# Shaping a minibinder for a Tateyamaria ester cyclase

An arginine on a helix of the Tateyamaria ester cyclase offers a binder both a positive tip and a long hydrocarbon stem. Nearby lie hydrophobic side chains, glutamates and a loop bearing another arginine.

Target sequence: MSEPYQRGATRAKKTSEILRAFYTEIWEKAQFDRIDDYFAPASTQSILVADRAVDVSEVREWMLILNRLVRDIKVRFIHAIDSGDWASAFLEVSCTSRTDGKAVVVYQQIMSRQADGVLVESYPQFDMLRFFEQLGQLPADVYPLLMGGNRLT

Starting binder, 80 residues: HSRLSREERREIRQEIQFVIVQIAFRIRVFFRLVRERLEAERSGGDPDDIEQLDRLIRMIFERIIELIIELVRLLRELAQ

Predicted structure:
Amino acid sequence: MSEPYQRGATRAKKTSEILRAFYTEIWEKAQFDRIDDYFAPASTQSILVADRAVDVSEVREWMLILNRLVRDIKVRFIHAIDSGDWASAFLEVSCTSRTDGKAVVVYQQIMSRQADGVLVESYPQFDMLRFFEQLGQLPADVYPLLMGGNRLT
Amino acid sequence: HSRLSREERREIRQEIQFVIVQIAFRIRVFFRLVRERLEAERSGGDPDDIEQLDRLIRMIFERIIELIIELVRLLRELAQ
Repeated sequence: MSEPYQRGATRAKKTSEILRAFYTEIWEKAQFDRIDDYFAPASTQSILVADRAVDVSEVREWMLILNRLVRDIKVRFIHAIDSGDWASAFLEVSCTSRTDGKAVVVYQQIMSRQADGVLVESYPQFDMLRFFEQLGQLPADVYPLLMGGNRLT
Repeated sequence: HSRLSREERREIRQEIQFVIVQIAFRIRVFFRLVRERLEAERSGGDPDDIEQLDRLIRMIFERIIELIIELVRLLRELAQ
């Protein structure tokens, strides 16, 4: 284990370490009131369909809604790459559907930049198609249906 | 009178459409949560879960109101 450089001591935190703490404390432990500990007040984050910057209150709202759909969220970091103040991570998100108790497994990618120990830019991509298919809110095999040029009714 | 460029008007219209989608999305969530809240009360559900539902319902409702106010502001801006 390398000795990291820290401000005020000898080590600066890697952006991937900040991301791991965020997913552990917020996604897994549901400490949603602590989201502000991880993001600068004016941070840019696109997290949903609209590709829009959202503030922390919208992230918290989204997490609360998510937790009405699923329970027992676990996040596994498959890969994480740090470069300067940036990190990119590929994540497995597993949980349980509250509707039917079935297992749900989806993947997320996120690219984030830190400054002074907080995230100032984040670009998550959560696999919404596979998520809602597994929740039963989209038809089974929705991906082949759509790739065949069909519209959902 | 129009102090806005053609591009600025297009951007405002796009923002209006986005806000409308955000309102519509949250209205559907609101009704789902209210249904869950009523089902929990009828079935004698966990009081702590009901309290959490009530807080979330209020949060979503307040957000809808904020978005409606923003929609009105954008519509006024487009009309000037």

All structures and outcomes here are computed, by comparing predicted interfaces, rather than measured. Each round alters the best design so far. Substituted residues always belong to the binder, whose first helix holds contact positions 11 to 36 and whose second holds 49 to 63.

## Round 1

What happens with lysine in place of Gln14, which grazes target Arg52, and tryptophan in place of Val21, which has no steady contact?

The variant is predicted to bind better and is kept. Lys14 makes no steady contact, while Trp21 reaches target Leu48. The added hydrophobic contact may explain the gain, though neither substitution is tested alone.

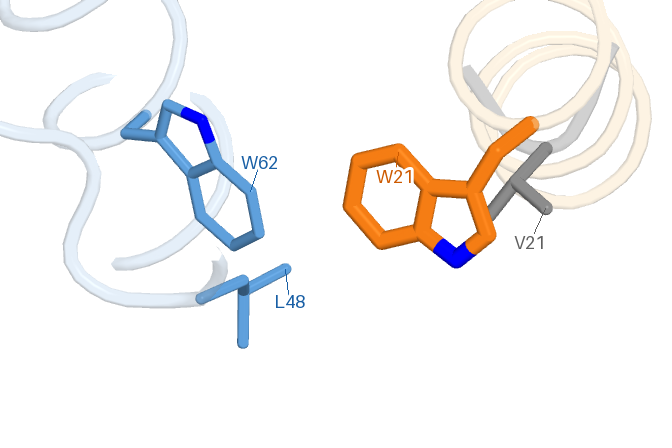
Tryptophan in place of Val21 near target Leu48 and Trp62, with the old side chain gray, the new one orange and target residues blue. Throughout, dashed lines are the polar contacts of just the one model drawn; the description keeps to bonds found in a majority of the models.

## Round 2

How does the binder fare with methionine in place of Gln22, glutamine in place of Arg26, glutamate in place of Asp49 and glycine in place of Leu53? Gln22 brushes target Glu58, and Arg26 forms a salt bridge with target Glu61. Asp49 pairs with target Arg68, against which Leu53 rests.

Predicted binding is greatly reduced, and no reliable pose emerges. Glycine removes a packing side chain and tends to loosen helices, making it one plausible cause.

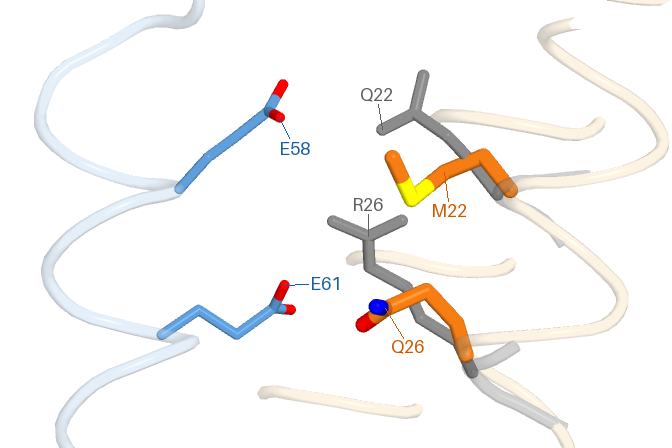
Glutamine in place of Arg26 and methionine in place of Gln22, overlaid on the earlier pose near target Glu58 and Glu61.

## Round 3

What about lysine in place of Arg26 and glutamate in place of Asp49, whose salt bridges go to target Glu61 and Arg68 respectively?

The pair underperforms in silico. Both bridges survive, and Lys26 also reaches target Glu58, so the contacts do not explain the decline.

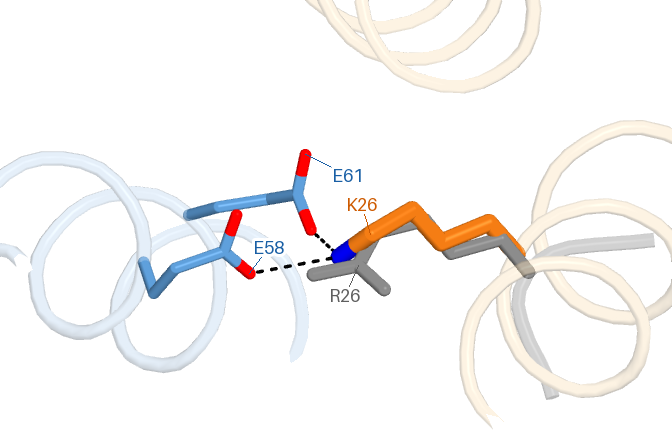
Lysine in place of Arg26, with target Glu58 and Glu61.

## Round 4

What follows from isoleucine in place of Val29, valine in place of Arg32, serine in place of Glu36 and glutamine in place of Met59? Val29 touches target Ile65, Arg32 skims target Ile65, Arg68 and Leu69, Glu36 pairs with target Arg68, and Met59 lies against target Glu61 and Leu64.

The set is predicted to be strongly deleterious, leaving the binder's placement uncertain. Losing a charge partner for Arg68 and making position 59 polar could both contribute.

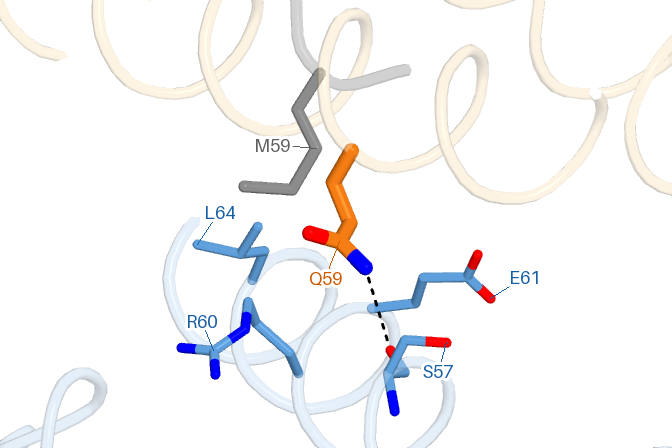
Glutamine in place of Met59, with target Ser57, Arg60, Glu61 and Leu64.

## Round 5

What is the effect of glutamine in place of Arg32, lightly touching target Ile65, Arg68 and Leu69, and glutamate in place of Ile60, nestled against target Glu61 and Ile65?

This design is predicted to bind far worse and finds no convincing pose. Glu60 would put a negative charge beside another glutamate and a hydrophobic side chain, probably a poor match for both.

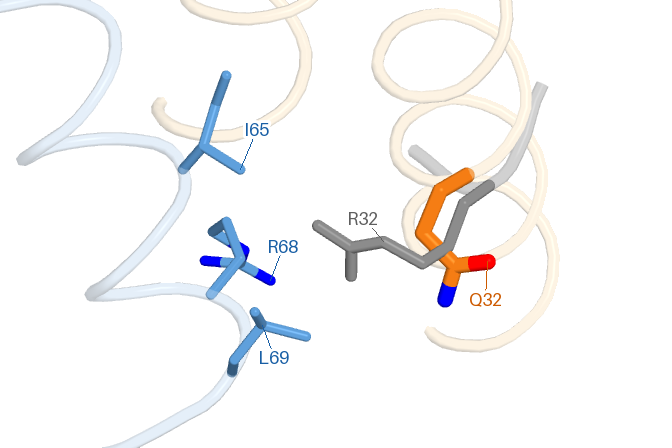
Glutamine in place of Arg32, overlaid on the earlier pose near target Ile65, Arg68 and Leu69.

## Round 6

How do tyrosine in place of Leu53 and phenylalanine in place of Leu56 fare? Both leucines lean on target Arg68, and Leu56 also meets target Leu64.

Together they are predicted to be very harmful, with no dependable binding geometry. Aromatic rings can stack on arginine, but these may be too bulky for the space.

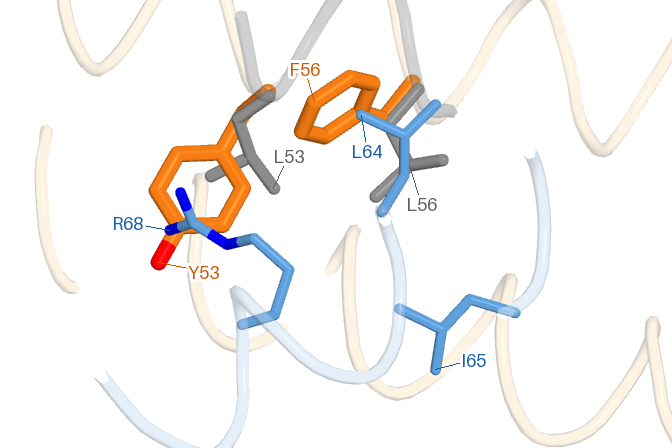
Phenylalanine in place of Leu56 and tyrosine in place of Leu53, overlaid on the earlier pose near target Leu64, Ile65 and Arg68.

## Round 7

What comes of isoleucine in place of Trp21, which touches target Leu48, and tryptophan in place of Leu53, which touches target Arg68?

The variant underperforms badly in silico, and its pose is unresolved. Glycine, tyrosine and tryptophan at 53 have all accompanied large losses, suggesting that leucine's size suits the spot, though shrinking Trp21 may also matter.

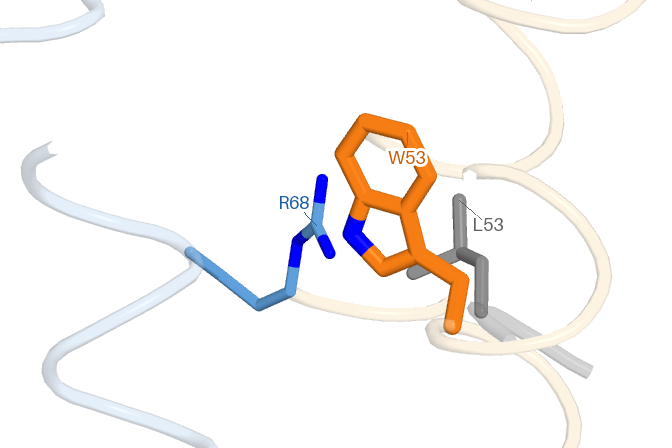
Tryptophan in place of Leu53, with target Arg68.

## Round 8

What happens with valine in place of Leu56, which contacts target Leu64 and Arg68, and phenylalanine in place of Met59, which contacts target Glu61 and Leu64?

Predicted binding is reduced. Both positions keep their partners, and binder Gln52 gains a hydrogen bond to target Arg68. The contacts offer no clear cause, although the new shapes may fit less snugly.

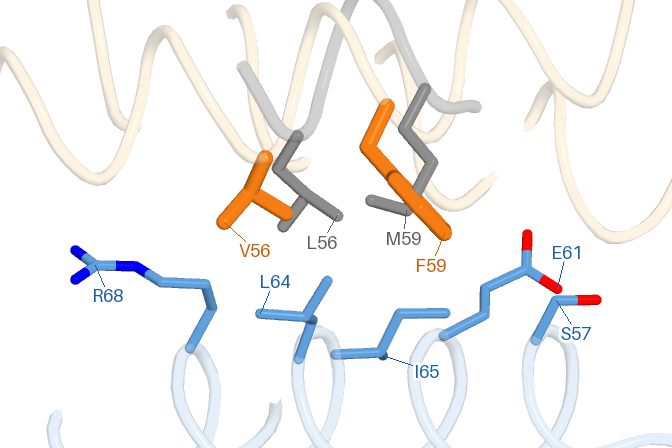
Phenylalanine in place of Met59 and valine in place of Leu56, with target Ser57, Glu61, Leu64, Ile65 and Arg68.

## Round 9

What results from arginine in place of Gln22, which only brushes target Glu58, and arginine in place of Val34, which has no steady contact?

The design outperforms its parent in silico and is carried forward. Arg22 forms a salt bridge with target Glu58, the likeliest source of the gain, since Arg34 makes no lasting contact. Binder Arg63 trades its bridge to Glu58 for a hydrogen bond to target Ser57. Binder Phe25 settles against target Ile65, while Trp21 leaves target Leu48.

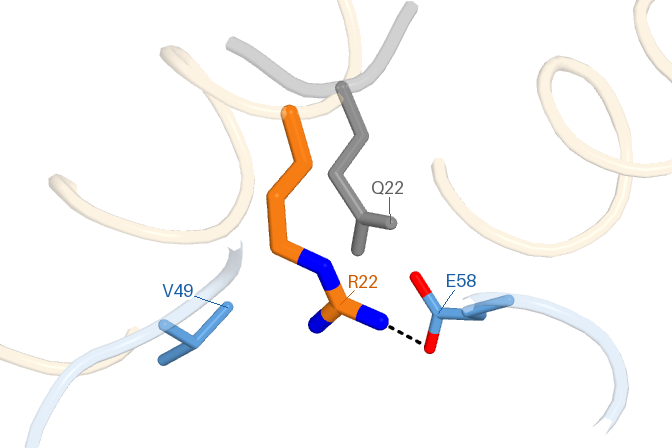
Arginine in place of Gln22, with target Val49 and Glu58.

## Round 10

How does the binder respond to phenylalanine in place of Arg26, now bridging target Glu58 and Glu61, and methionine in place of Leu56, set against target Leu64 and Arg68?

It is predicted to bind much worse, without a trustworthy pose. Methionine may fill leucine's niche poorly, but this round cannot separate the two substitutions.

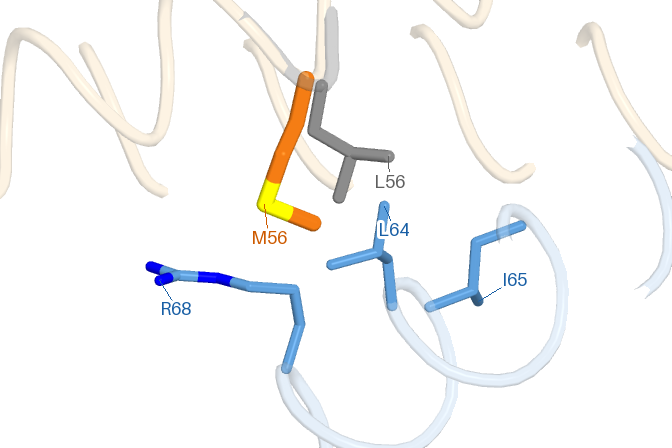
Methionine in place of Leu56, overlaid on the earlier pose near target Leu64, Ile65 and Arg68.

## Round 11

What about leucine in place of Met59, lying against target Glu61 and Leu64, and glutamate in place of Arg63, hydrogen-bonded to target Ser57?

The combination is predicted to be highly deleterious, and the binder docks differently. Leu59 now meets target Asp33, while Glu63 touches target Ser57 and pairs with target Arg60. Reversing a charge near target Glu58 and Glu61 may disfavor the original pose.

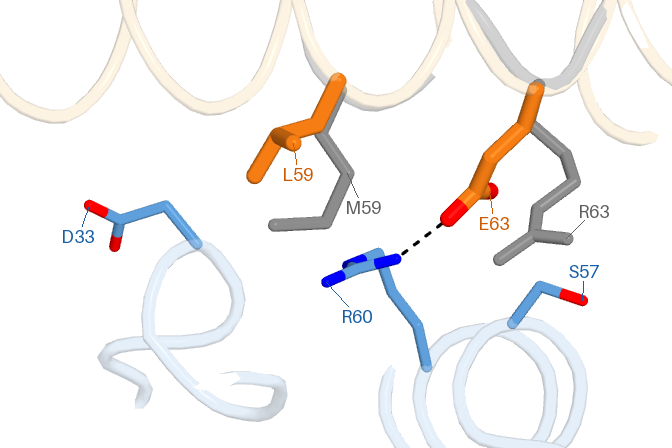
Glutamate in place of Arg63 and leucine in place of Met59, with the old binder overlaid on the new pose near target Asp33, Ser57 and Arg60.

## Round 12

What follows from phenylalanine in place of Arg22, the partner of target Glu58, and lysine in place of Ile60, which sits against target Glu61 and Ile65?

Predicted binding drops sharply, and no clear pose remains. Phe22 cannot form the salt bridge, and Lys60 probably suits the hydrophobic Ile65 poorly, despite the nearby glutamate.

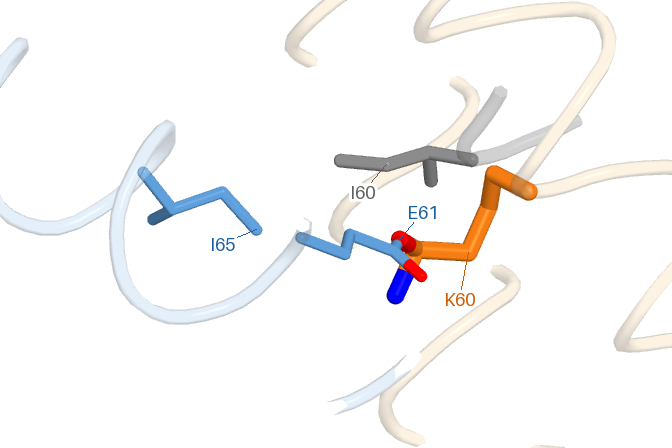
Lysine in place of Ile60, with target Glu61 and Ile65.

## Round 13

What is the effect of tryptophan in place of Lys14, tryptophan in place of Leu33, glutamine in place of Asp49 and arginine in place of Ile60? Lys14 grazes target Arg52, Leu33 and Asp49 engage target Arg68, and Ile60 contacts target Glu61 and Ile65.

These substitutions are predicted to be severely harmful, with the docking left undetermined. Crowding Arg68, removing a charge partner and again charging position 60 are all possible reasons.

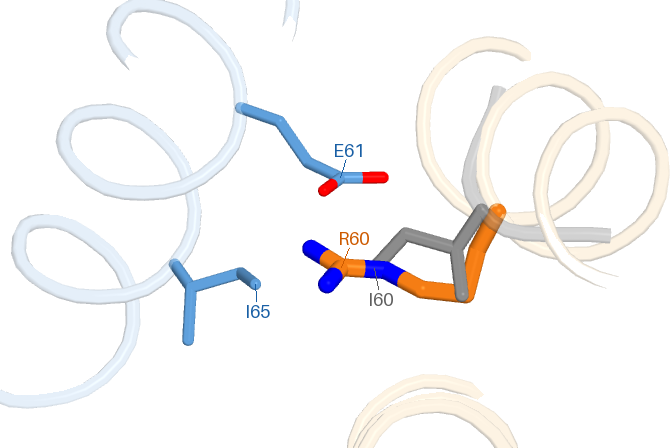
Arginine in place of Ile60, overlaid on the earlier pose near target Glu61 and Ile65.

## Round 14

How do serine in place of Phe25, which covers target Ile65, and lysine in place of Leu33, which flanks target Arg68, fare?

The variant is predicted to bind far worse and has no settled pose. Serine likely leaves a hydrophobic surface uncovered, while lysine would bring like charges together.

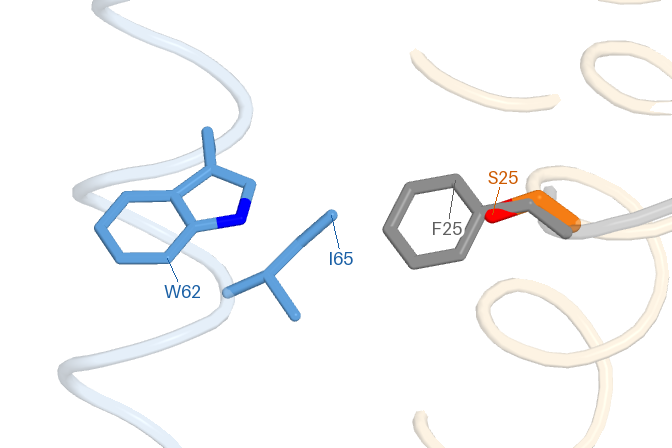
Serine in place of Phe25, overlaid on the earlier pose near target Trp62 and Ile65.

## Round 15

What happens with proline in place of Arg6, aspartate in place of Glu15, phenylalanine in place of Arg26 and threonine in place of Ile27? Arg6 and Ile27 lack steady contacts, Glu15 now only skims target Arg52, and Arg26 bridges target Glu58 and Glu61.

The set is predicted to be beneficial and is kept. Asp15 and binder Glu11 form salt bridges with target Arg52, binder Phe18 reaches target Ile47, and Phe26 lies against target Glu58 and Ile65. Pro6 and Thr27 make no steady contact.

Closer engagement of the loop and more cover for Ile65 may share the credit. Phe26 also appeared in round 10, which casts suspicion on Met56 there, although its companions here could be compensating.

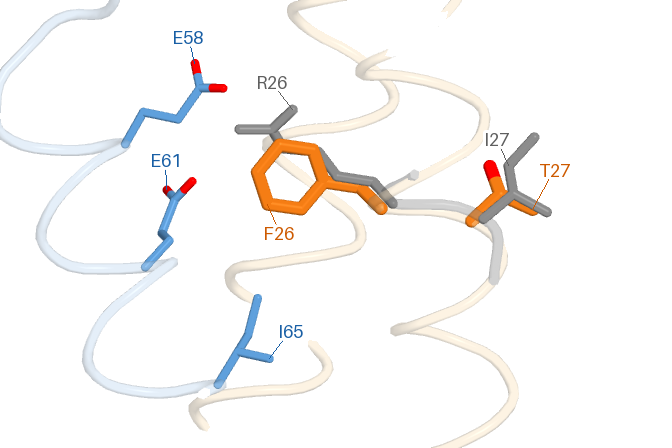
Phenylalanine in place of Arg26 and threonine in place of Ile27, with target Glu58, Glu61 and Ile65.

## Round 16

What comes of leucine in place of Glu11, leucine in place of Phe18, histidine in place of Arg32 and threonine in place of Ile60? Glu11 pairs with target Arg52, and Phe18 fits against target Ile47, Ala50, Arg52 and Val54. Arg32 rests on target Leu69, and Ile60 on target Glu61 and Ile65.

Predicted binding is much reduced, with no credible pose. A lost salt bridge, less cover for the loop and a polar residue at 60 could each be responsible.

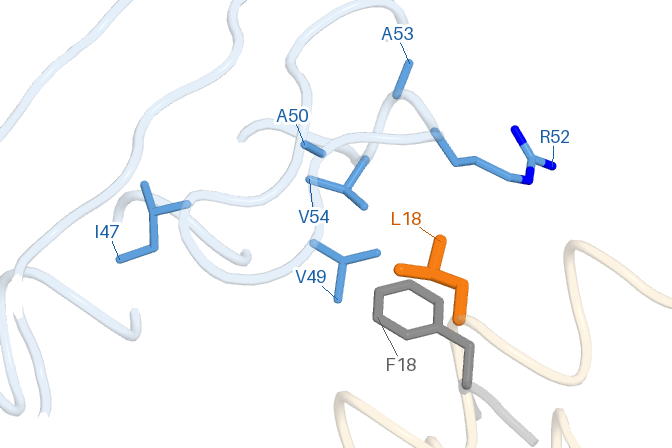
Leucine in place of Phe18, with target Ile47, Val49, Ala50, Arg52, Ala53 and Val54.

## What the target wants

The best design overall comes from round 15 and retains the substitutions of rounds 1 and 9. It is predicted to bind far better than the starting binder, with a confidently modelled interface.

Final sequence: HSRLSPEERREIRKDIQFVIWRIAFFTRVFFRLRRERLEAERSGGDPDDIEQLDRLIRMIFERIIELIIELVRLLRELAQ

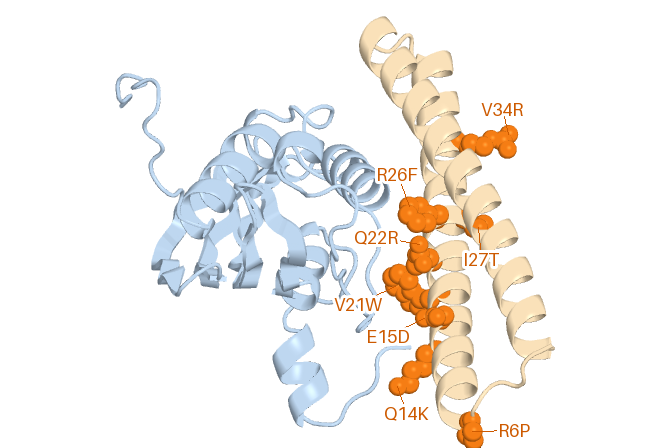
The final complex, with the target pale blue, the binder pale orange and side chains that differ from the start as orange spheres.

The predictions favor surrounding target Arg68 with acids at binder positions 36 and 49 for its charge, and leucines at 33, 53 and 56 for packing. Target Ile65 is covered by hydrophobic Phe25, Phe26, Val29 and Ile60, and target Leu64 by Leu56 and Met59. Arginines at binder positions 22 and 63 complement target Glu58 and Glu61.

At the loop, the favored design offers Glu11 and Asp15 to target Arg52, with aromatic Phe18 against target Ile47, Ala50 and Val54, and Trp21 against target Val49. Binder Lys14 lies close to Arg52 despite their like charges, so its value is uncertain.

The predictions argue against polar or charged residues at 60, replacing the leucines at 53 and 56, stripping the ring from 18 or 25, and placing an acid at 63. Because every round combines substitutions, these preferences remain inferences.